Mutating a minibinder against a Streptosporangiales phosphatase domain

The target is a protein phosphatase 2C domain-containing protein from Streptosporangiales, and the sequence used here may be just one domain of it. The binding site is mostly loop, with some residues from neighbouring helices.

Target sequence: MKAWSSPARTTPRPGRDPAPVHITYETAAAPGRPRNEDYVIGGPTWVAVLDGATAPAGVDSGCCHDVPWLVAQLGSALARRIATRPEESLSDIVAGAIRTTMAAHAGTCDLANPDSPSSTVAVLRERGGLVDYLVLCDSPIVLQRTDGTLTLVDDDRTDHLPGGRPYSLELVRASRNRPGGFWVASTAPEAAYEALTGSVGLDTVSGALLATDGVTRLVEWYDHTWEQMVATAAAAGPGELIGLVRKEERERGTPGFAKRHDDATAVWLSW

Starting minibinder, 81 residues: MTEEEFREFARQLVKEFPLLRELVDESSGDDDVLSPQIPEIYDLEEEMEYFRELEARFTPEEFREFLKLQVGFAKKYLKEE

Backbone model:
């Protein structure tokens, strides 16, 4: 488990200043995979989680790089923009990061290819007395509120494609980064403005969980609740969630045509 | 995968694992579909071998619980012609 926290405030007053944020995370490649295609990057008061993907085996993505290269490019561009543009909206930051990533391989890759590699994006940023969030595609954010409730930020548009699940490759291609479909960070910077975004008062949040779909399987397939997910991350750390999903996959199997194991990432923030 | 490839997989599953047909017939029309958002494995024989491996490793009750995960997919692709 890896961790970092925000700098201590220079003149704290008991009971009045917010506590420094503490950020812990765990990320693990699927067992048997050579490289993790998830990516975590952050700073003292912000974190981003990316879940990278490319075309299926036998389908030309038009890109000569691997997925870890792509998510590292996108993550690095996000980090630079968050650090140097503290007043920009997260949507503007993500749009710019997509453009920077496109520029990094436009000279070698066919960015017009409909199967270009892509990534989900989940970003959470403390900004003054606010917490800003952005979710693009299916890496959700769960806010633990100080009133004891949870706020789930879950971009579920992939659940609502015509004809219902499971989806053919042709339907996915026709729906990806299209109105009425679903949106990802790939070769359309305008996708950043389709993300689920918002801001809440810092004093209304006590914790937050970010997770990729390799972890959210616990809720989707294995009968866990978001309340259980948050309680586990808070009490035992985000790495415990990864252990639980591996246990469920081993003991109960996975749905047909799903990866037996997926790259799994969880981030826990506490204030 | 094409629609016909999904139908062929569903047909092979119920042929080889008749309990899945029973579970499909017992389920209500409102059961949630448990399927991946985007299929990740495109080789039918590799999928069939995975199911056989689990059948060999699991107890009959564990394998029944695993087959329940497939009911939504099977209901969609086993509709009568």
């Amino acid at each position: 488990m890896k961790a970092w926290s925000s700098p201590a405030r220079t003149t704290p007053r008991p009971g009045r200043d917010p506590a420094p944020v503490h950020i812990t995370y765990e990320t693990a490649a699927a067992p048997g995979r050579p490289r993790n295609e998830d990516y975590v990057i952050g700073g003292p008061t912000w974190v981003a989680v990316l879940d990278g993907a490319t075309a299926p085996a036998g389908v030309d993505s038009g890109c000569c790089h691997d997925v870890p290269w792509l998510v590292a490019q996108l993550g690095s561009a996000l980090a630079r923009r968050i650090a140097t543009r503290p007043e920009e909206s997260l949507s503007d930051i993500v749009a710019g990061a997509i453009r920077t990533t496109m520029a990094a391989h436009a000279g070698t890759c066919d960015l017009a290819n409909p199967d270009s590699p892509s990534s989900t994006v989940a970003v959470l940023r403390e900004r003054g007395g606010l917490v800003d969030y952005l979710v693009l595609c299916d890496s959700p954010i769960v806010l633990q509120r100080t009133d004891g409730t949870l706020t789930l930020v879950d971009d579920d548009r992939t659940d609502h494609l015509p004809g219902g699940r499971p989806y053919s490759l042709e339907l996915v291609r026709a729906s990806r980064n299209r109105p009425g479909g679903f949106w990802v960070a790939s070769t359309a910077p305008e996708a950043a403005y389709e993300a689920l975004t918002g801001s809440v008062g810092l004093d209304t949040v006590s914790g937050a969980l970010l997770a990729t779909d390799g972890v959210t399987r616990l809720v989707e397939w294995y009968d866990h609740t978001w309340e259980q997910m948050v309680a586990t991350a808070a009490a035992a750390g985000p790495g415990e969630l990864i252990g639980l999903v591996r246990k469920e996959e081993r003991e109960r199997g996975t749905p047909g045509f799903a990866k037996r194991h997926d790259d799994a990432t969880a981030v826990w923030l506490s204030w | 995968m094409t629609e016909e490839e999904f139908r062929e997989f569903a047909r092979q599953l119920v042929k080889e694992f008749p309990l899945l047909r029973e579970l499909v017939d017992e389920s209500s029309g409102d059961d949630d579909v448990l399927s991946p958002q985007i299929p990740e494995i495109y080789d039918l024989e590799e999928e069939m071998e995975y199911f056989r491996e689990l059948e060999a490793r699991f107890t009959p009750e564990e394998f029944r619980e695993f087959l329940k995960l497939q009911v939504g997919f099977a209901k969609k692709y086993l509709k009568e012609e």

The site takes in the target's loops at Gly163 to Tyr167 and Gly253 to Arg260, along with helical residues such as Thr158, Trp221 and Glu251. Each trial makes one mutation in the best design so far and is judged against that design. All structures and binding outcomes here are predictions, with no measurements behind them.

The first trial is Gln70Asn, in the binder's fourth helix. Gln70 rests against the target's Pro255 and hydrogen bonds to the backbone of Gly256. The predicted effect is strongly positive, and the mutation is carried forward. Asn70 keeps the hydrogen bond and gives up Pro255, while the binder's Ser35 gains a backbone hydrogen bond to the target's Arg165. The same amide on a shorter side chain may let the helix sit more comfortably against this loop.

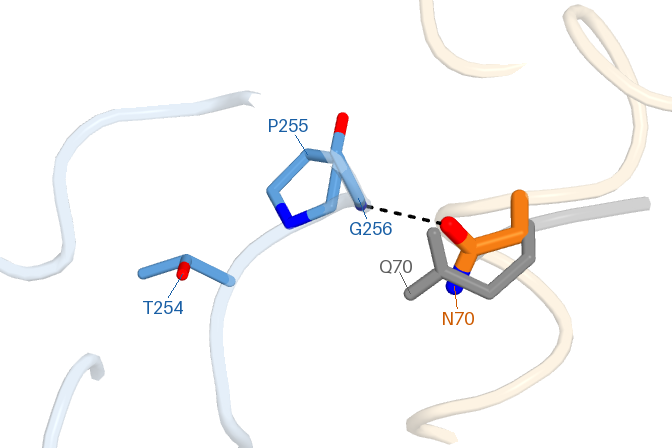
Gln70Asn beside the target's Thr254, Pro255 and Gly256, with the old side chain in gray, the new one in orange and target residues in blue. In every panel, a dashed line is a polar contact in that particular model; the text goes by what most predictions agree on, which may be fewer bonds.

Pro39Phe changes a binder loop residue that lies against the target's Pro166 and Tyr167. It is predicted to impair binding severely. Phe39 finds no lasting contact, and the binder's nearby Gln37 loses its hold on the target's Thr158. Proline's compact, rigid ring probably shapes this loop in a way phenylalanine cannot.

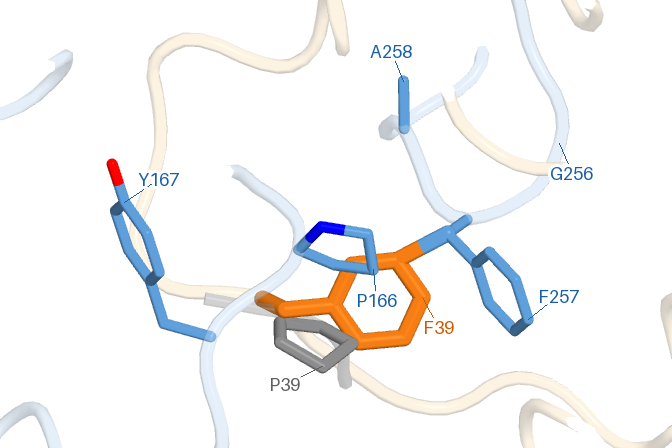
Pro39Phe with the target's Pro166, Tyr167 and Phe257.

In the same binder loop, Pro36Lys replaces a residue that touches the target's Ala258. The variant is a poorer predicted binder. Lys36 forms salt bridges with the target's Asp159 and Glu220, but the Ala258 contact goes, as does the link from Gln37 to Thr158. Exposed salt bridges compete with water, and these may not make up for a looser loop.

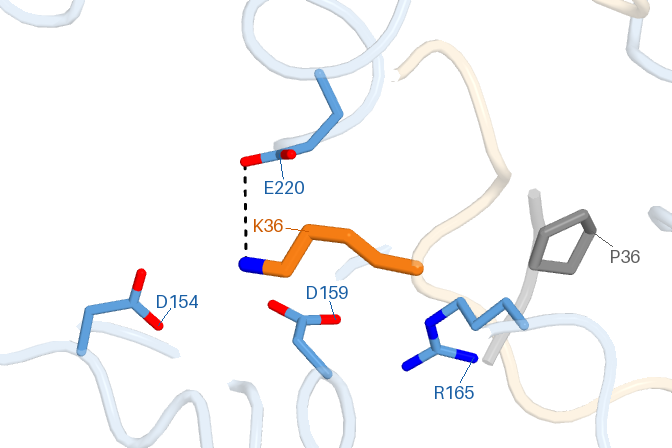
Pro36Lys near the target's Asp159 and Glu220, with the old binder laid onto the new pose.

Asn70Met swaps the binder amide that hydrogen bonds to the target's Gly256 for a longer, nonpolar side chain. By the model, this design is far less likely to bind. It has no reliable placement on the target, so its contacts cannot be read. Methionine cannot supply the amide's hydrogen bond, which is a plausible cause.

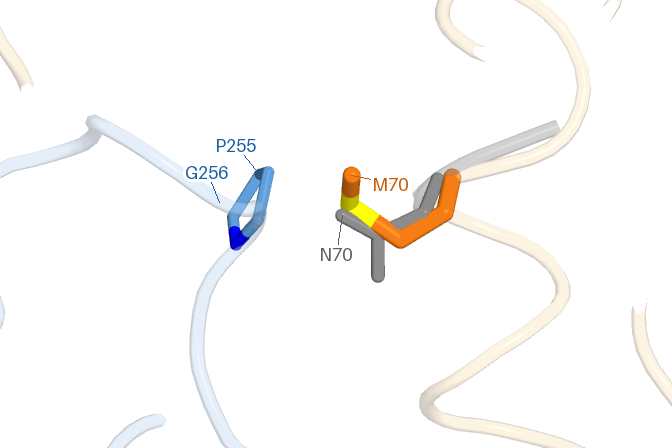
Asn70Met overlaid on the earlier design's pose, by the target's Pro255 and Gly256.

Next comes Ile41Lys, at a binder loop position that only grazes the target's Ala57. Predicted binding is essentially unchanged, and Ile41 stays. Lys41 has no consistent partner, suggesting that this side chain matters little. The hydrogen bond from Gln37 to Thr158 disappears here too, so its loss alone is unlikely to explain the setbacks at the two prolines.

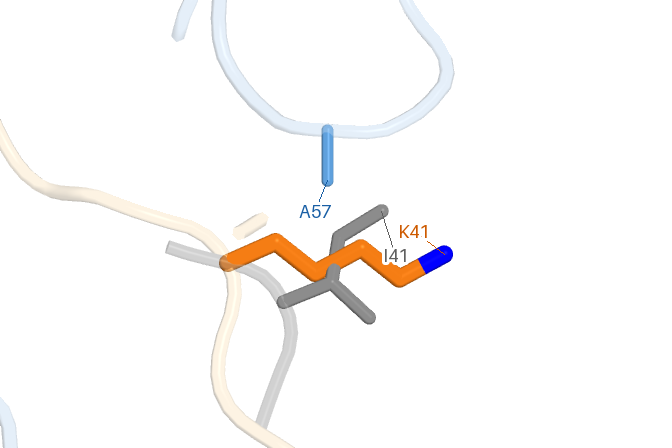
Ile41Lys near the target's Ala57.

Asn70Thr puts a hydroxyl in place of the binder amide that bonds to the target's Gly256. This is expected to reduce affinity. Thr70 still makes the hydrogen bond, so the contacts do not explain the drop. Since glutamine makes it too, geometry probably matters as well: asparagine may have the best reach, and threonine's branched side chain tends to suit helices poorly.

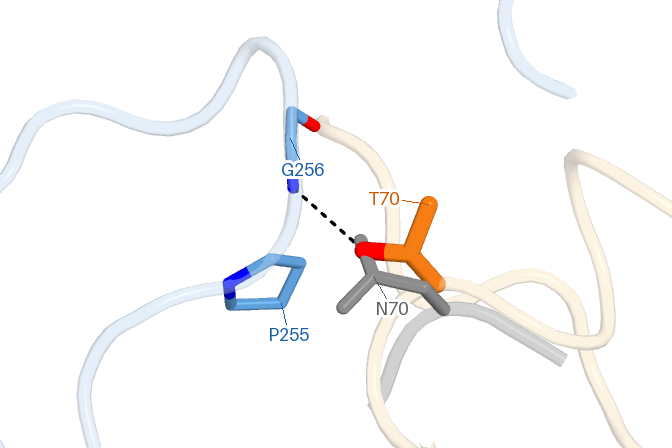
Asn70Thr alongside the target's Pro255 and Gly256.

Arg57Trp alters the binder's third helix, where Arg57 just brushes the target's Arg250. The predicted effect is strongly negative. The model cannot settle on a bound arrangement, and so light an original contact does not account for that. A bulky, rigid ring might crowd the edge of the interface or disturb the binder itself.

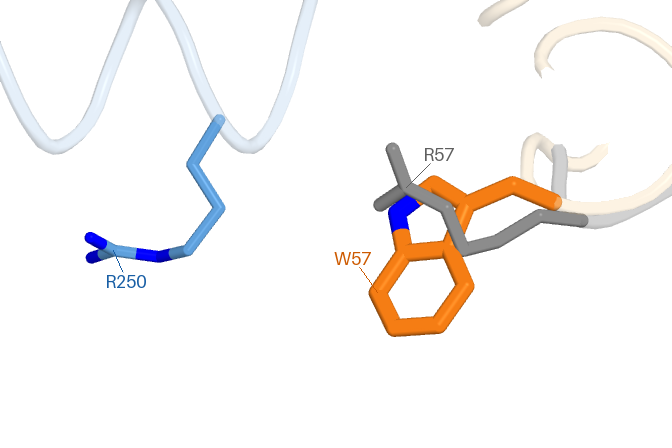
Arg57Trp placed on the earlier design's pose, next to the target's Arg250.

In that same helix, Glu47Ile replaces a residue that hydrogen bonds to the backbone of the target's Phe257 and forms a salt bridge with Arg260. Affinity is expected to fall sharply. No trustworthy complex emerges. Isoleucine can make neither polar interaction, so the carboxylate likely serves as an anchor on this loop.

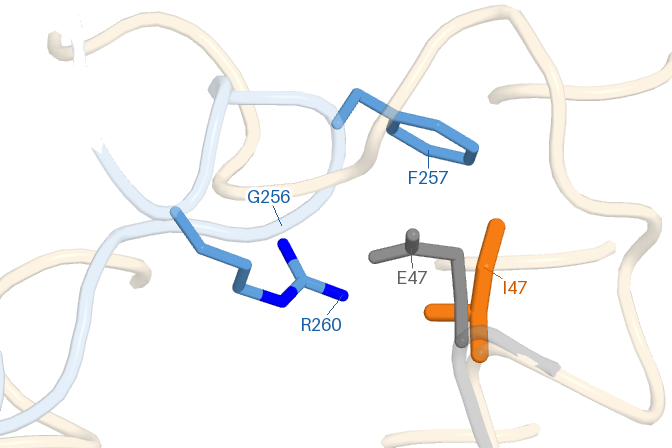
Glu47Ile superimposed on the earlier design's pose, with the target's Gly256, Phe257 and Arg260.

Leu69Pro falls in the binder's fourth helix, where the leucine nestles against the target's Trp221, Thr254 and Pro255. The result is a much poorer predicted binder. Pro69 reaches only Pro255, and the binder's Ile38 comes away from the target's Val172. Besides offering less nonpolar surface, proline lacks the backbone NH that a helix relies on and may shift neighbouring Asn70.

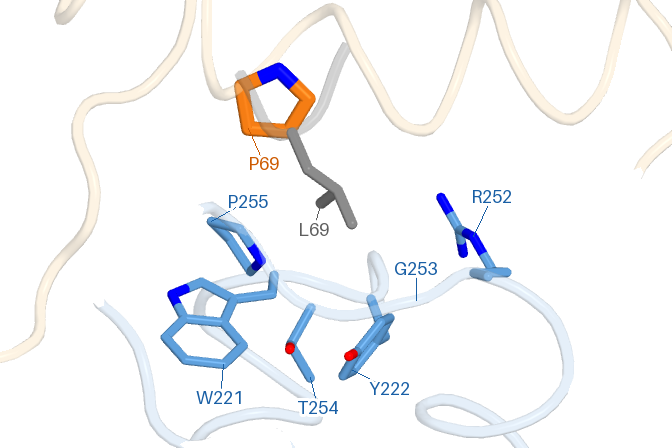
Leu69Pro among the target's Trp221, Thr254 and Pro255.

Phe51Met changes a ring in the binder's third helix that lies over the target's Gly256. The mutation is predicted to impair binding. Met51 makes no persistent contact, although the binder's Glu40 and Ile41 pick up backbone hydrogen bonds to the target's Phe257. Glycine leaves its backbone exposed, and a flat ring probably covers it better than a flexible chain does.

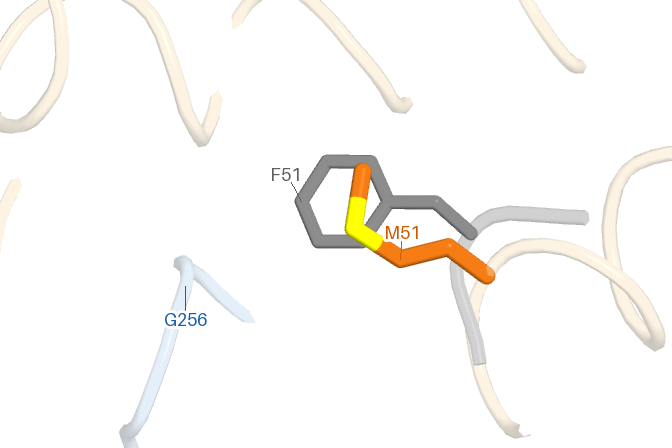
Phe51Met by the target's Gly256.

In the binder's first helix, Phe9Leu replaces a ring that leans on the target's Phe257. The model makes this variant less likely to bind. Leu9 merely skims Gly256, and the binder's Tyr42 also parts from Phe257. Leucine is hydrophobic, but it seems too small to stand in for the aromatic pairing.

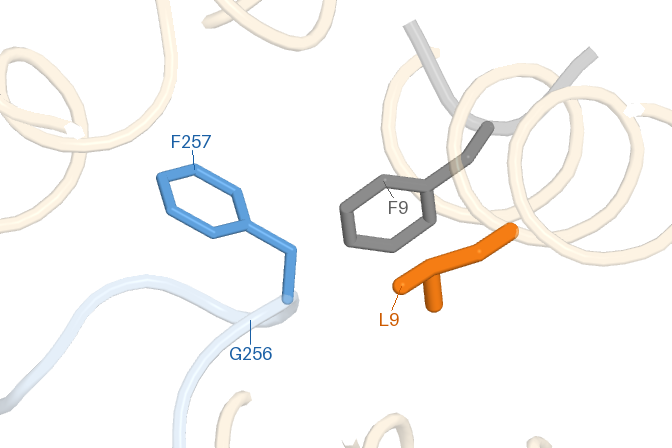
Phe9Leu with the target's Gly256 and Phe257.

Pro39His revisits the binder proline that sits against the target's Pro166 and Tyr167. Its predicted effect is negative. His39 touches the target's Ala53 instead, while the binder's Gln37 and Ile38 let go of Thr158 and Val172. As with phenylalanine, the loop appears to rearrange once the proline is gone.

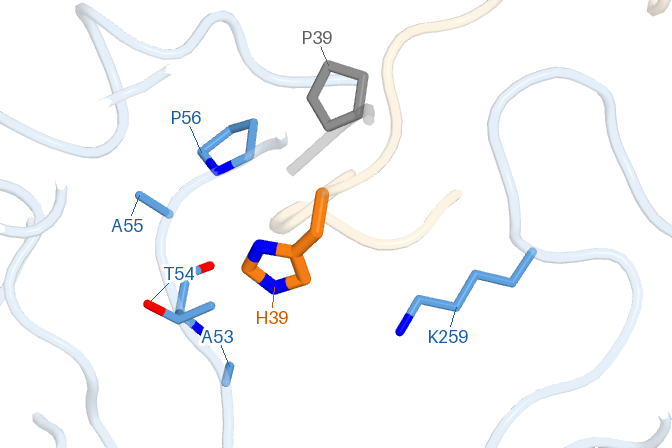
Pro39His near the target's Ala53 and Pro56, with the old binder laid onto the new pose.

Phe58His acts on a binder loop residue that presses against the target's Glu251 and Arg252. It is expected to reduce affinity greatly. His58 keeps only a faint contact with Glu251. Although both target residues are charged, their side chains have nonpolar stems, which likely suit phenylalanine better than a smaller, more polar ring.

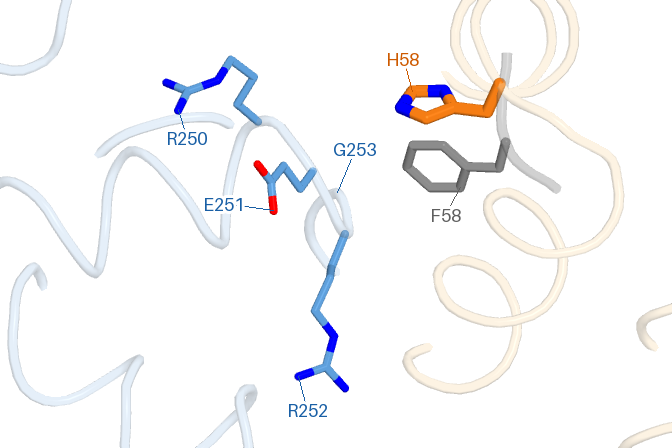
Phe58His beside the target's Glu251 and Arg252.

Tyr42Met replaces a binder loop residue that rests on the target's Phe257. It is predicted to improve binding, and it is kept. Met42 has no regular target contact of its own, but the binder's Pro39 now meets Phe257, and Glu40 and Ile41 form backbone hydrogen bonds with it. Removing the tyrosine ring may let the loop settle closer. Those hydrogen bonds also appeared with Phe51Met, however, so they do not guarantee a gain.

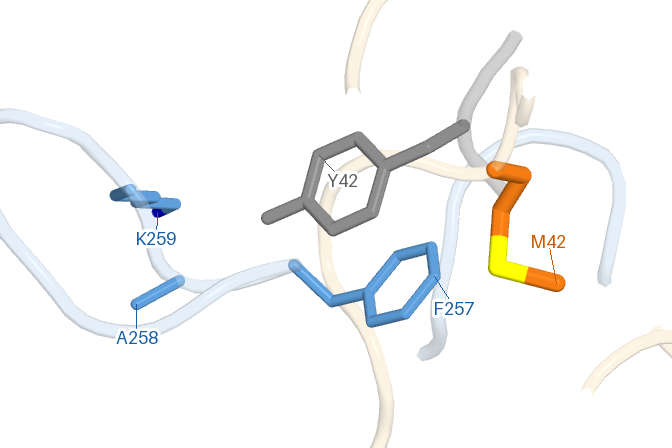
Tyr42Met with the target's Phe257, Ala258 and Lys259.

The best design overall carries Gln70Asn/Tyr42Met. It is a far better predicted binder than the starting design, and its interface is modelled with confidence.

Final sequence: MTEEEFREFARQLVKEFPLLRELVDESSGDDDVLSPQIPEIMDLEEEMEYFRELEARFTPEEFREFLKLNVGFAKKYLKEE

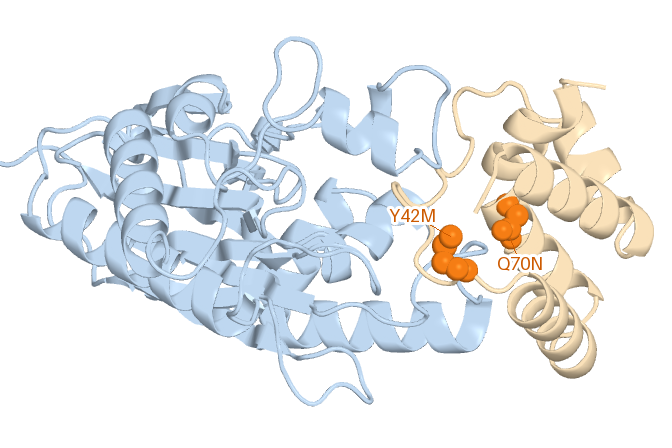
The whole final complex, with the target in pale blue, the binder in pale orange and the Gln70Asn/Tyr42Met side chains as orange spheres.

The predictions favor a binder that grips the target's Gly253 to Arg260 loop through both polar and nonpolar contacts. On the polar side, they favor a short amide at binder position 70 for the Gly256 backbone, and glutamate at 47 for the Phe257 backbone and Arg260. On the nonpolar side, they favor phenylalanine at binder positions 9, 51 and 58, facing Phe257, Gly256 and the Glu251 and Arg252 pair respectively, with leucine at 69 against Trp221, Thr254 and Pro255.

In the binder's long loop, the model prefers prolines at 36 and 39 and methionine over tyrosine at 42, while 41 tolerates lysine. It disfavors proline at 69, tryptophan at 57, nonpolar replacements for the polar anchors, smaller substitutes for the three phenylalanines, and trading Pro36 for new salt bridges.